# Reading the interface between a minibinder and fibroblast growth factor

The target is a fibroblast growth factor from Osteoglossocephalai, possibly a single domain of it: RTHEQRHASARDGEHLLGIKRLRRLYCNVGIGFHIQVLPDGKITGAHNENKYSLLEISSVDRGVVTLRGLISGLFIAMNDKGKLYGSGHYSNDCRFKESLLANHYNAYESAAYPGMYIGLSRTGKTKRGNRISPTMSMAHFLPRI

The starting design is a 63-residue minibinder: EEDEEEEEERLFDEFFRLGAQIPKGSPEHRLHFRLLDKYIESGSIDDLREAVRIMREVVERLQ

Computed backbone of the complex, before any changes:
Amino acid sequence: RTHEQRHASARDGEHLLGIKRLRRLYCNVGIGFHIQVLPDGKITGAHNENKYSLLEISSVDRGVVTLRGLISGLFIAMNDKGKLYGSGHYSNDCRFKESLLANHYNAYESAAYPGMYIGLSRTGKTKRGNRISPTMSMAHFLPRI
Amino acid sequence: EEDEEEEEERLFDEFFRLGAQIPKGSPEHRLHFRLLDKYIESGSIDDLREAVRIMREVVERLQ
């Protein structure tokens, strides 16, 4: 039926209510950081776990997730220049391909801008996603509770 | 002498330091997000420079 085909084709925004996981994402660079989404839209790493590092990770397509700060309510988003920011609105900038790596860490690649990855520097600051190689520890996040 | 990329990183950090001083739910908080969105969409350092200039004034008036 065309309705079912239309729903399957358009389900990314309407029907893909995938499994939601509550996780912190740990990046083992510098002193070790959990990525956090602050209420002002800043995305950064914190060594100690805090309320802003708990993320709701939701599947929105096959292998594609959103990452939303549970407390801040903001999505992790990446623009076409690789800048990470917190967004109050779901958009294509909020879509990340989640890949499991051989070391059991995940990498998060922008679905909108292939080749760009979420990453943290040795000081816990975000780096532009076009400067992050998926083979580097900067892009490797271990999901934790 | 700071190059443009270094300036952009410094300004982005400052933008969020200023934003952290704004009460949640205030008109100034919404302005902060509108300025962020403008810079994010354009990718222009001029938009970030203007965003920081505006937020410096906003935070000063709140003190």

The site is made mostly of strands and loops. From the binder's first helix, Glu5, Glu8 and Asp13 form salt bridges with target Arg131, Arg128 and Lys125, respectively. Binder Phe12 rests on target Lys83, and binder Phe16 covers target Asp40, Gly41 and Lys42. From the second helix, Phe33 meets target Asp40, Gly41 and Leu74, while Ile40 lies against target Asn79 and Tyr85.

Nothing here is measured: the structures are predicted, and each verdict on binding is computed from them. Every mutation is in the binder, and each variant is compared with the template, the best design up to that point.

## The nonpolar face of the two helices

What happens with asparagine in place of Asp13, valine in place of Phe16 and tryptophan in place of Phe33?

Result: A large predicted loss. The model cannot place this variant reliably on the target. It gives up the charge that pairs with target Lys125 and resizes both side chains beside target Gly41, so no single mutation can be blamed.

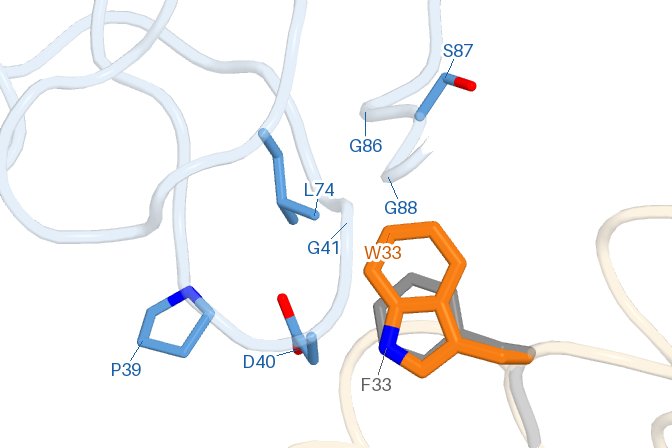
Tryptophan (orange) in place of Phe33 (gray), overlaid on the template's pose, with target residues in blue, including Asp40, Gly41 and Leu74. The close-ups each come from a single predicted structure, whose polar contacts are dashed; some don't hold up in repeat predictions, and the text doesn't count them.

How does arginine in place of Phe33 fare?

Result: It is predicted to bind far worse. The original ring lies against target Asp40, Gly41 and Leu74, and no dependable arrangement emerges with arginine. Although an aspartate is nearby, this patch probably suits a nonpolar ring more than a positive charge.

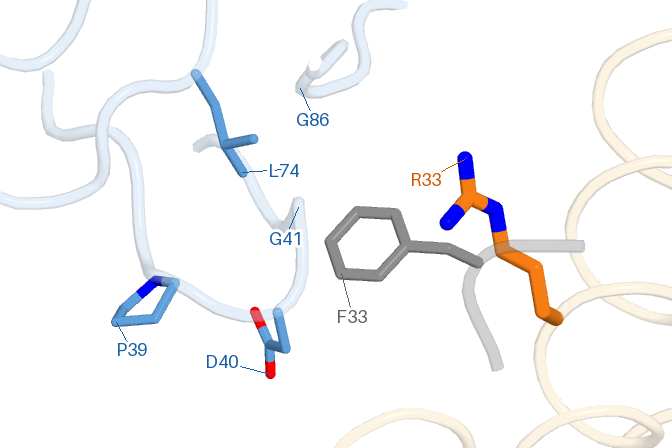
Arginine in place of Phe33, near target Asp40, Gly41 and Leu74.

What about aspartate in place of Phe16?

Result: Binding is much less likely, by the model, and the binder's position becomes uncertain. The mutation removes the ring covering target Asp40, Gly41 and Lys42. The new negative charge may also be repelled by that target aspartate.

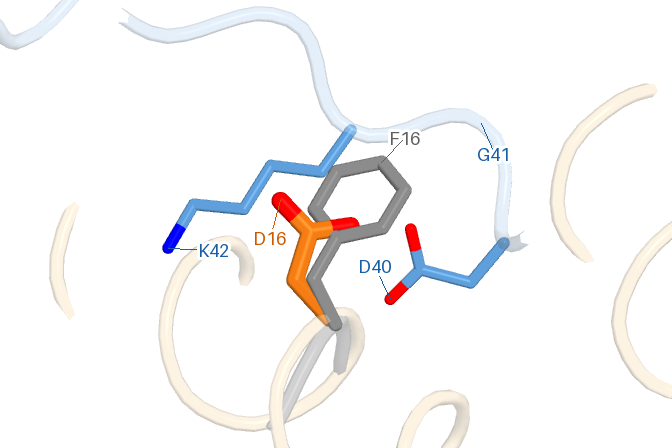
Aspartate in place of Phe16, overlaid on the template's pose beside target Asp40, Gly41 and Lys42.

What does aspartate in place of Phe12 do?

Result: Predicted binding falls sharply. Phenylalanine leans on target Lys83, and although an acid could in principle pair with that lysine, no convincing complex forms. Lysine has a long hydrocarbon stem, which may be what matters at this spot.

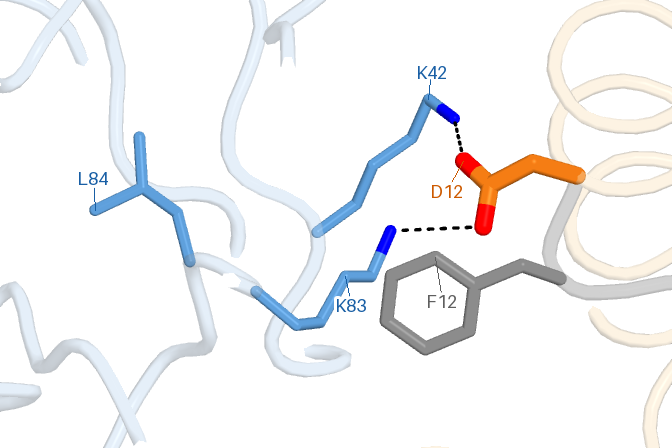
Aspartate in place of Phe12, with target Lys42, Lys83 and Leu84.

And glutamate in place of Ile40?

Result: The predicted loss is again large. Isoleucine nestles against target Asn79 and Tyr85, and its backbone hydrogen-bonds to the asparagine. The variant's contacts are unresolved, but a charged group is plausibly costly to shield from water here.

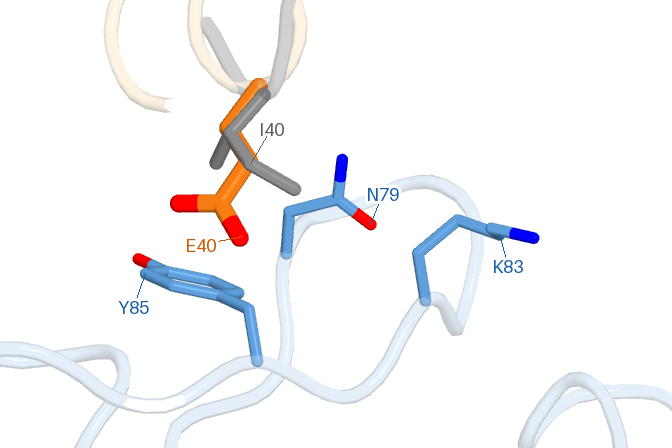
Glutamate in place of Ile40, overlaid on the template's pose near target Asn79, Lys83 and Tyr85.

What follows from methionine in place of Phe12, asparagine in place of Tyr39 and valine in place of Ile40?

Result: This variant is predicted to bind much worse, with no settled placement. Binder Tyr39 only grazes target Lys83 in the template, so reduced packing at the other two positions is a reasonable suspect, though the effects cannot be separated.

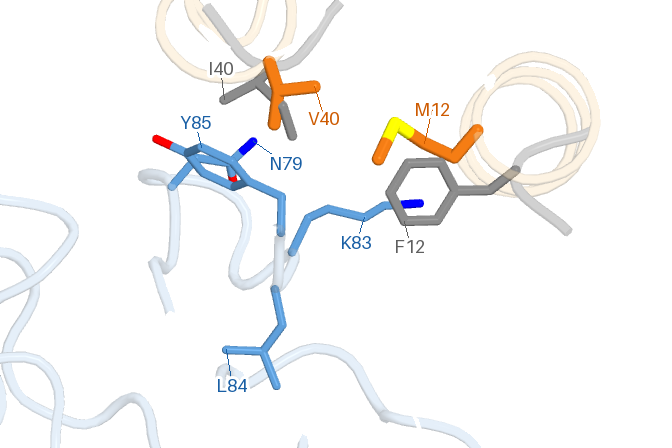
Valine in place of Ile40 and methionine in place of Phe12, with target Asn79, Lys83, Leu84 and Tyr85.

How does the design respond to aspartate in place of Glu9, leucine in place of Phe16 and glutamine in place of His29?

Result: It is far less likely to bind, by the model, which finds no trustworthy fit. In the template, Glu9 has no lasting partner and His29 just brushes target Pro39. That points tentatively to the ring lost from above target Gly41.

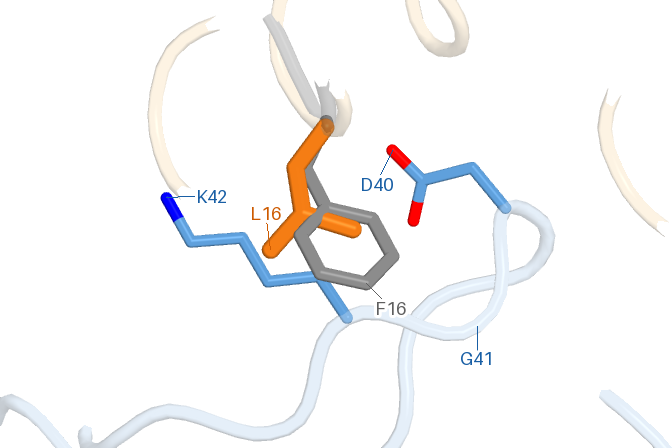
Leucine in place of Phe16, overlaid on the template's pose by target Asp40, Gly41 and Lys42.

## Around target Lys83 and the basic loops

What is the effect of tryptophan in place of Phe12?

Result: A predicted gain, and this variant becomes the template. Tryptophan rests on target Lys83 as phenylalanine does, and binder Ile40 now packs against that lysine too. The broader ring may help enclose the lysine's stem between the two helices.

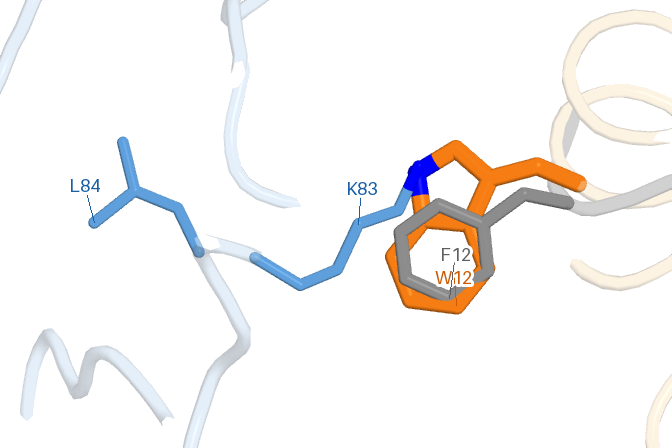
Tryptophan in place of Phe12, beside target Lys83 and Leu84.

What comes of tryptophan in place of Glu5, tyrosine in place of Glu9 and valine in place of Trp12?

Result: Binding is predicted to be far worse, and no clear pose remains. The mutations remove the acid paired with target Arg131 and the ring on target Lys83. New aromatics earlier in the helix evidently do not compensate.

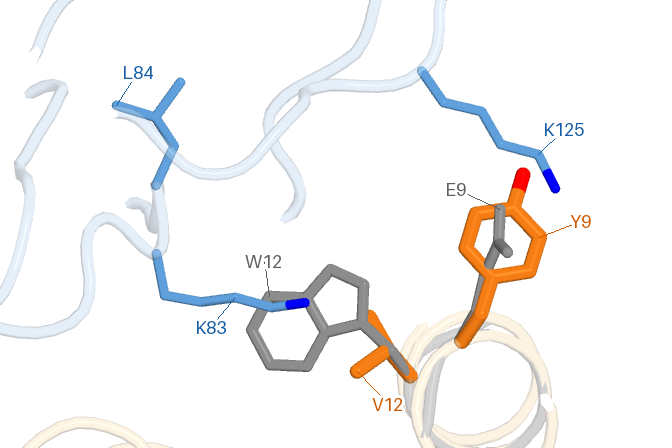
Tyrosine in place of Glu9 and valine in place of Trp12, overlaid on the template's pose with target Lys83, Leu84 and Lys125.

What about tyrosine in place of Glu5, glutamine in place of Trp12 and valine in place of Ile40?

Result: Another steep predicted loss, with the complex left undefined. Tyrosine cannot keep the salt bridge to target Arg131, and both side chains flanking target Lys83 shrink. Any of these changes could contribute.

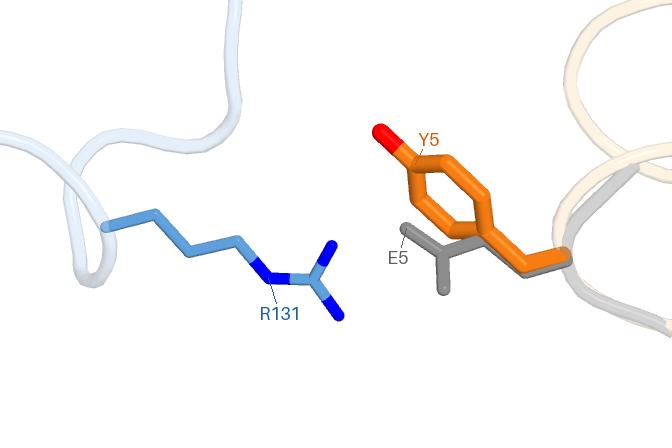
Tyrosine in place of Glu5, overlaid on the template's pose near target Arg131.

How do aspartate in place of Trp12, asparagine in place of Phe16 and histidine in place of Phe33 fare together?

Result: The model rates binding as much less likely and cannot locate the binder with confidence. Smaller, more polar groups replace the rings on target Lys83 and around target Gly41, probably stripping away much of the hydrophobic contact.

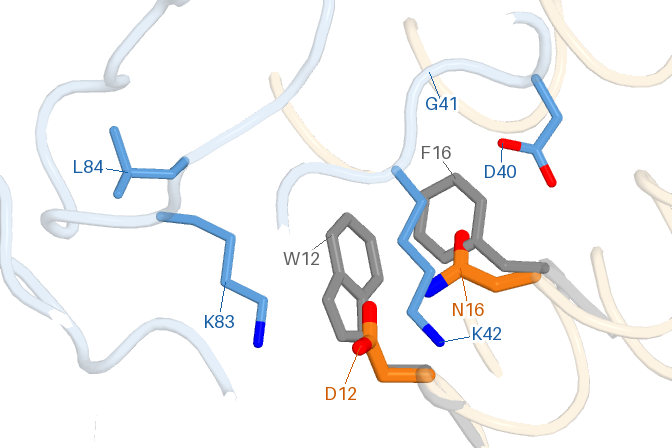
Aspartate in place of Trp12 and asparagine in place of Phe16, overlaid on the template's pose with target Asp40, Gly41, Lys42 and Lys83.

What does methionine in place of Ile40 do?

Result: It is predicted to bind better, and joins Trp12 in the template. Methionine keeps the backbone hydrogen bond to target Asn79 and the packing against target Asn79, Lys83 and Tyr85. Elsewhere, binder His32 gains a hydrogen bond to the backbone of target Asp40. A flexible, unbranched side chain may let the helix settle more comfortably.

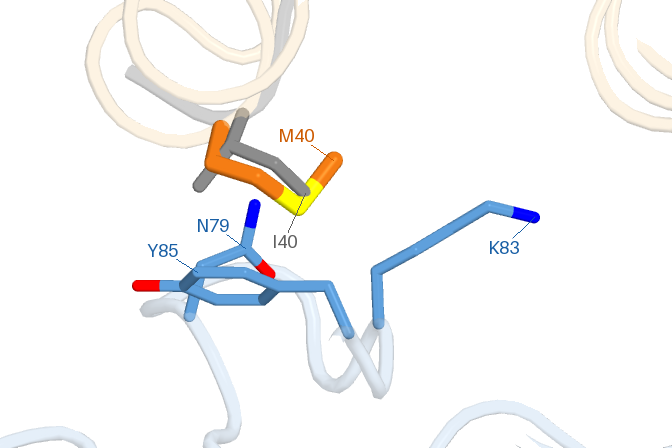
Methionine in place of Ile40, among target Asn79, Lys83 and Tyr85.

## The patch around target Gly41

What happens with leucine in place of Phe16 as the only mutation?

Result: The predicted loss is large. Leucine is hydrophobic too, yet the binder no longer has a reliable pose. Glycine leaves the backbone exposed, so the stretch from target Asp40 to Lys42 may need a broad, flat ring to cover it.

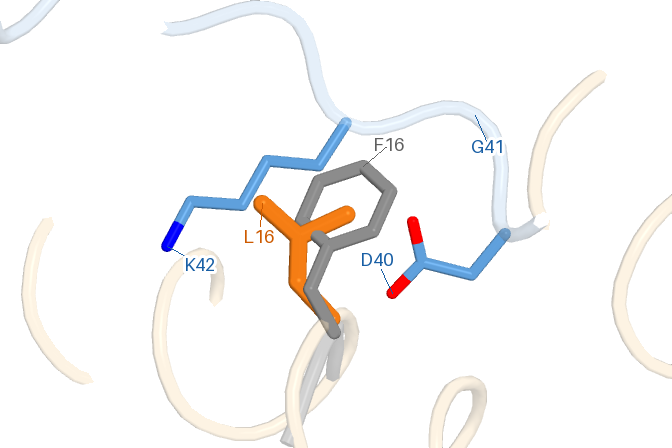
Leucine in place of Phe16, overlaid on the template's pose next to target Asp40, Gly41 and Lys42.

And aspartate in place of Phe33?

Result: This variant is predicted to bind far worse. Aspartate holds none of the ring's contacts with target Asp40, Gly41 and Leu74. The binder shifts, and its His32 loses the hydrogen bond to target Asp40. In the new position, binder Glu5 and Asp13 form salt bridges with target Lys127 and Lys42, respectively, and binder Glu9 touches target Lys125. These additions apparently cannot replace the ring's packing.

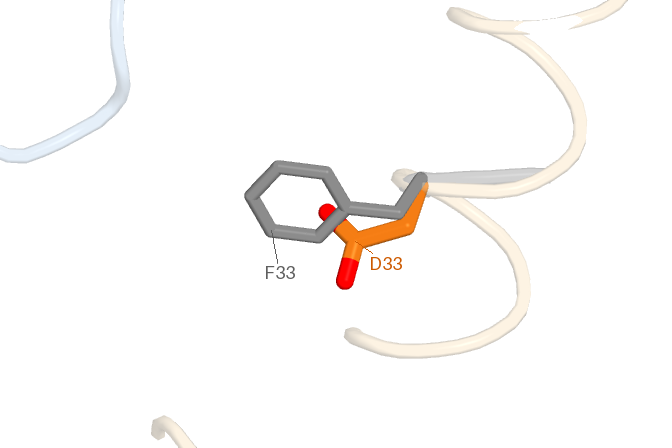
Aspartate in place of Phe33, with the template overlaid on the variant's pose and no target residues drawn.

## From the helices out to the loops

How does arginine in place of Gly43 fare?

Result: Binding becomes far less likely, by the model. This binder loop residue only skims target Lys81, and the variant yields no credible complex, so contacts do not explain the drop. The loop may need glycine's small size or backbone freedom.

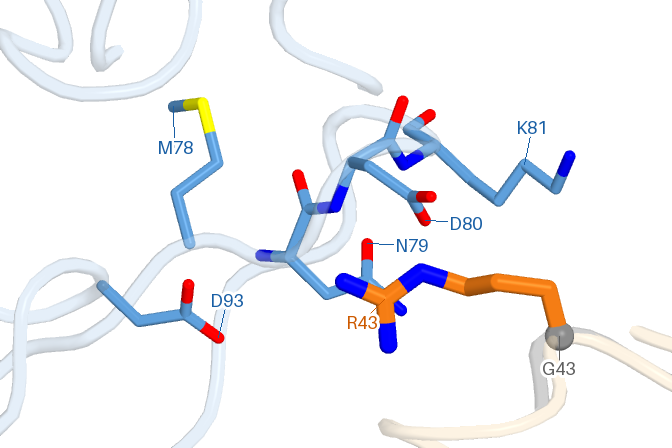
Arginine in place of Gly43, overlaid on the template's pose near target Asn79, Asp80, Lys81 and Asp93.

What does valine in place of Phe16 do by itself?

Result: It brings a large predicted loss and leaves the pose in doubt. Valine is probably too short to cover target Asp40, Gly41 and Lys42. Like aspartate and leucine at this position, it lacks the ring's flat face.

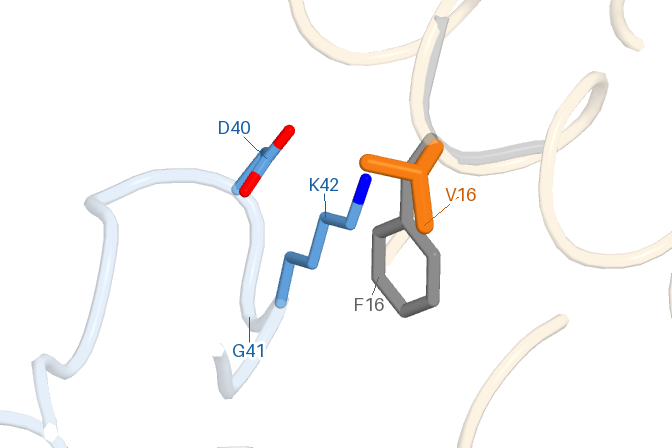
Valine in place of Phe16, overlaid on the template's pose with target Asp40, Gly41 and Lys42.

What follows from tyrosine in place of Trp12, threonine in place of Asp13 and glutamate in place of Leu36?

Result: Predicted binding is much worse, and no firm placement emerges. Binder position 12 stays aromatic, but the charge facing target Lys125 disappears and an acid replaces the leucine lying against target Tyr85. Their individual shares are unknown.

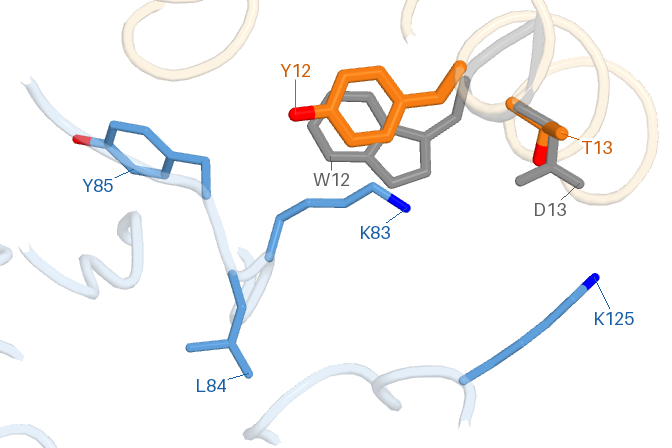
Tyrosine in place of Trp12 and threonine in place of Asp13, overlaid on the template's pose with target Lys83, Tyr85 and Lys125.

What about tyrosine in place of Leu36?

Result: The variant is far less likely to bind, by the model. Leucine fits against target Tyr85, whereas tyrosine gives no dependable complex. The space may be too tight for a rigid ring with a polar tip.

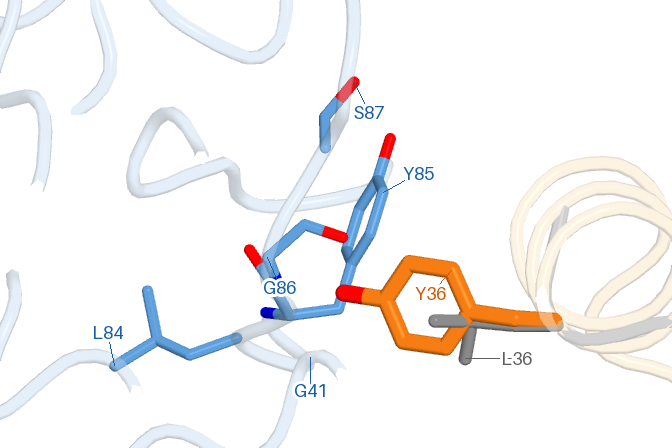
Tyrosine in place of Leu36, overlaid on the template's pose near target Gly41, Leu84, Tyr85 and Gly86.

What happens with valine in place of Ile22, isoleucine in place of Lys24 and arginine in place of Glu41?

Result: A predicted gain, and all three mutations enter the template. In the binder's loop, Ile24 packs against target Pro39, which the lysine only brushes, while position 22 has no stable target contact before or after. On the second helix, Arg41 replaces a glutamate with no steady target partner, hydrogen-bonding to target Tyr85 and forming a salt bridge with target Asp93. Both newly engaged positions plausibly help, but neither is tested alone.

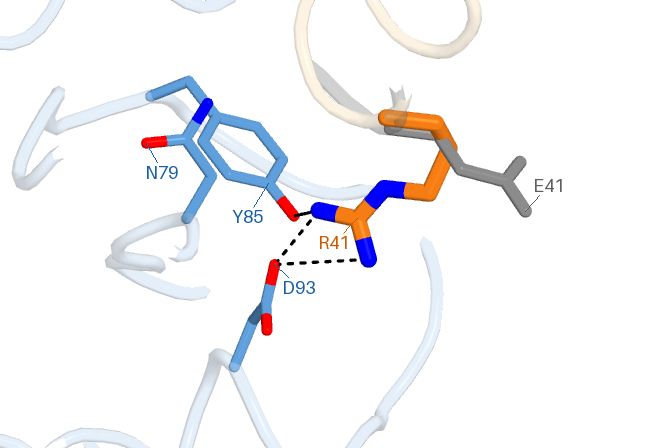
Arginine in place of Glu41, with target Asn79, Tyr85 and Asp93.

## The whole interface

The best design of the series is: EEDEEEEEERLWDEFFRLGAQVPIGSPEHRLHFRLLDKYMRSGSIDDLREAVRIMREVVERLQ

It differs from the start by Trp12, Val22, Ile24, Met40 and Arg41. It is predicted to bind far better than the starting design, and its interface is modelled with confidence.

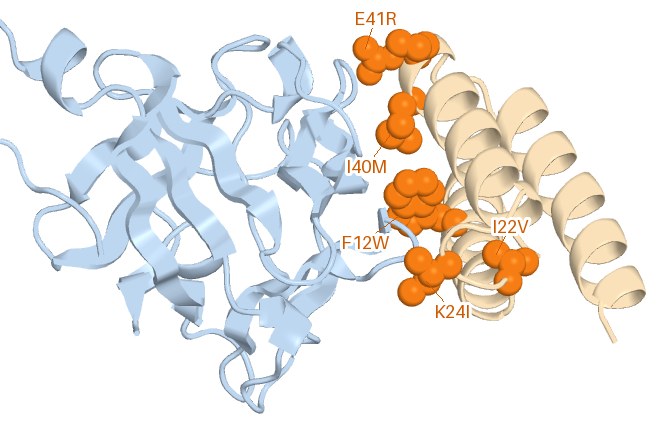
The final complex, with the target in pale blue, the binder in pale orange and side chains that differ from the start as orange spheres.

The predictions favor a binder with an aromatic center: Phe16 and Phe33 around target Gly41, and tryptophan at position 12 on target Lys83. Beside these, they favor nonpolar, nonaromatic side chains, with Leu36 on target Tyr85 and Met40 against target Asn79, Lys83 and Tyr85. Binder Tyr39 also packs against target Lys83 in the final model, and binder His32 hydrogen-bonds to the backbone of target Asp40.

Around that center, the favored design matches charges. Its Glu5, Glu8 and Asp13 face target Arg131, Arg128 and Lys125, and its Arg41 faces target Asp93, while its Ile24 adds a nonpolar contact with target Pro39. None of these outer positions is varied alone, so their separate value is less certain.

The predictions argue against acids at binder positions 12, 16 and 40, either charge at 33, smaller aliphatic substitutes for Phe16, tyrosine at 36 and arginine in place of Gly43. Even where the neighboring target residue is charged, they favor nonpolar packing in the middle of this site, with salt bridges around the rim.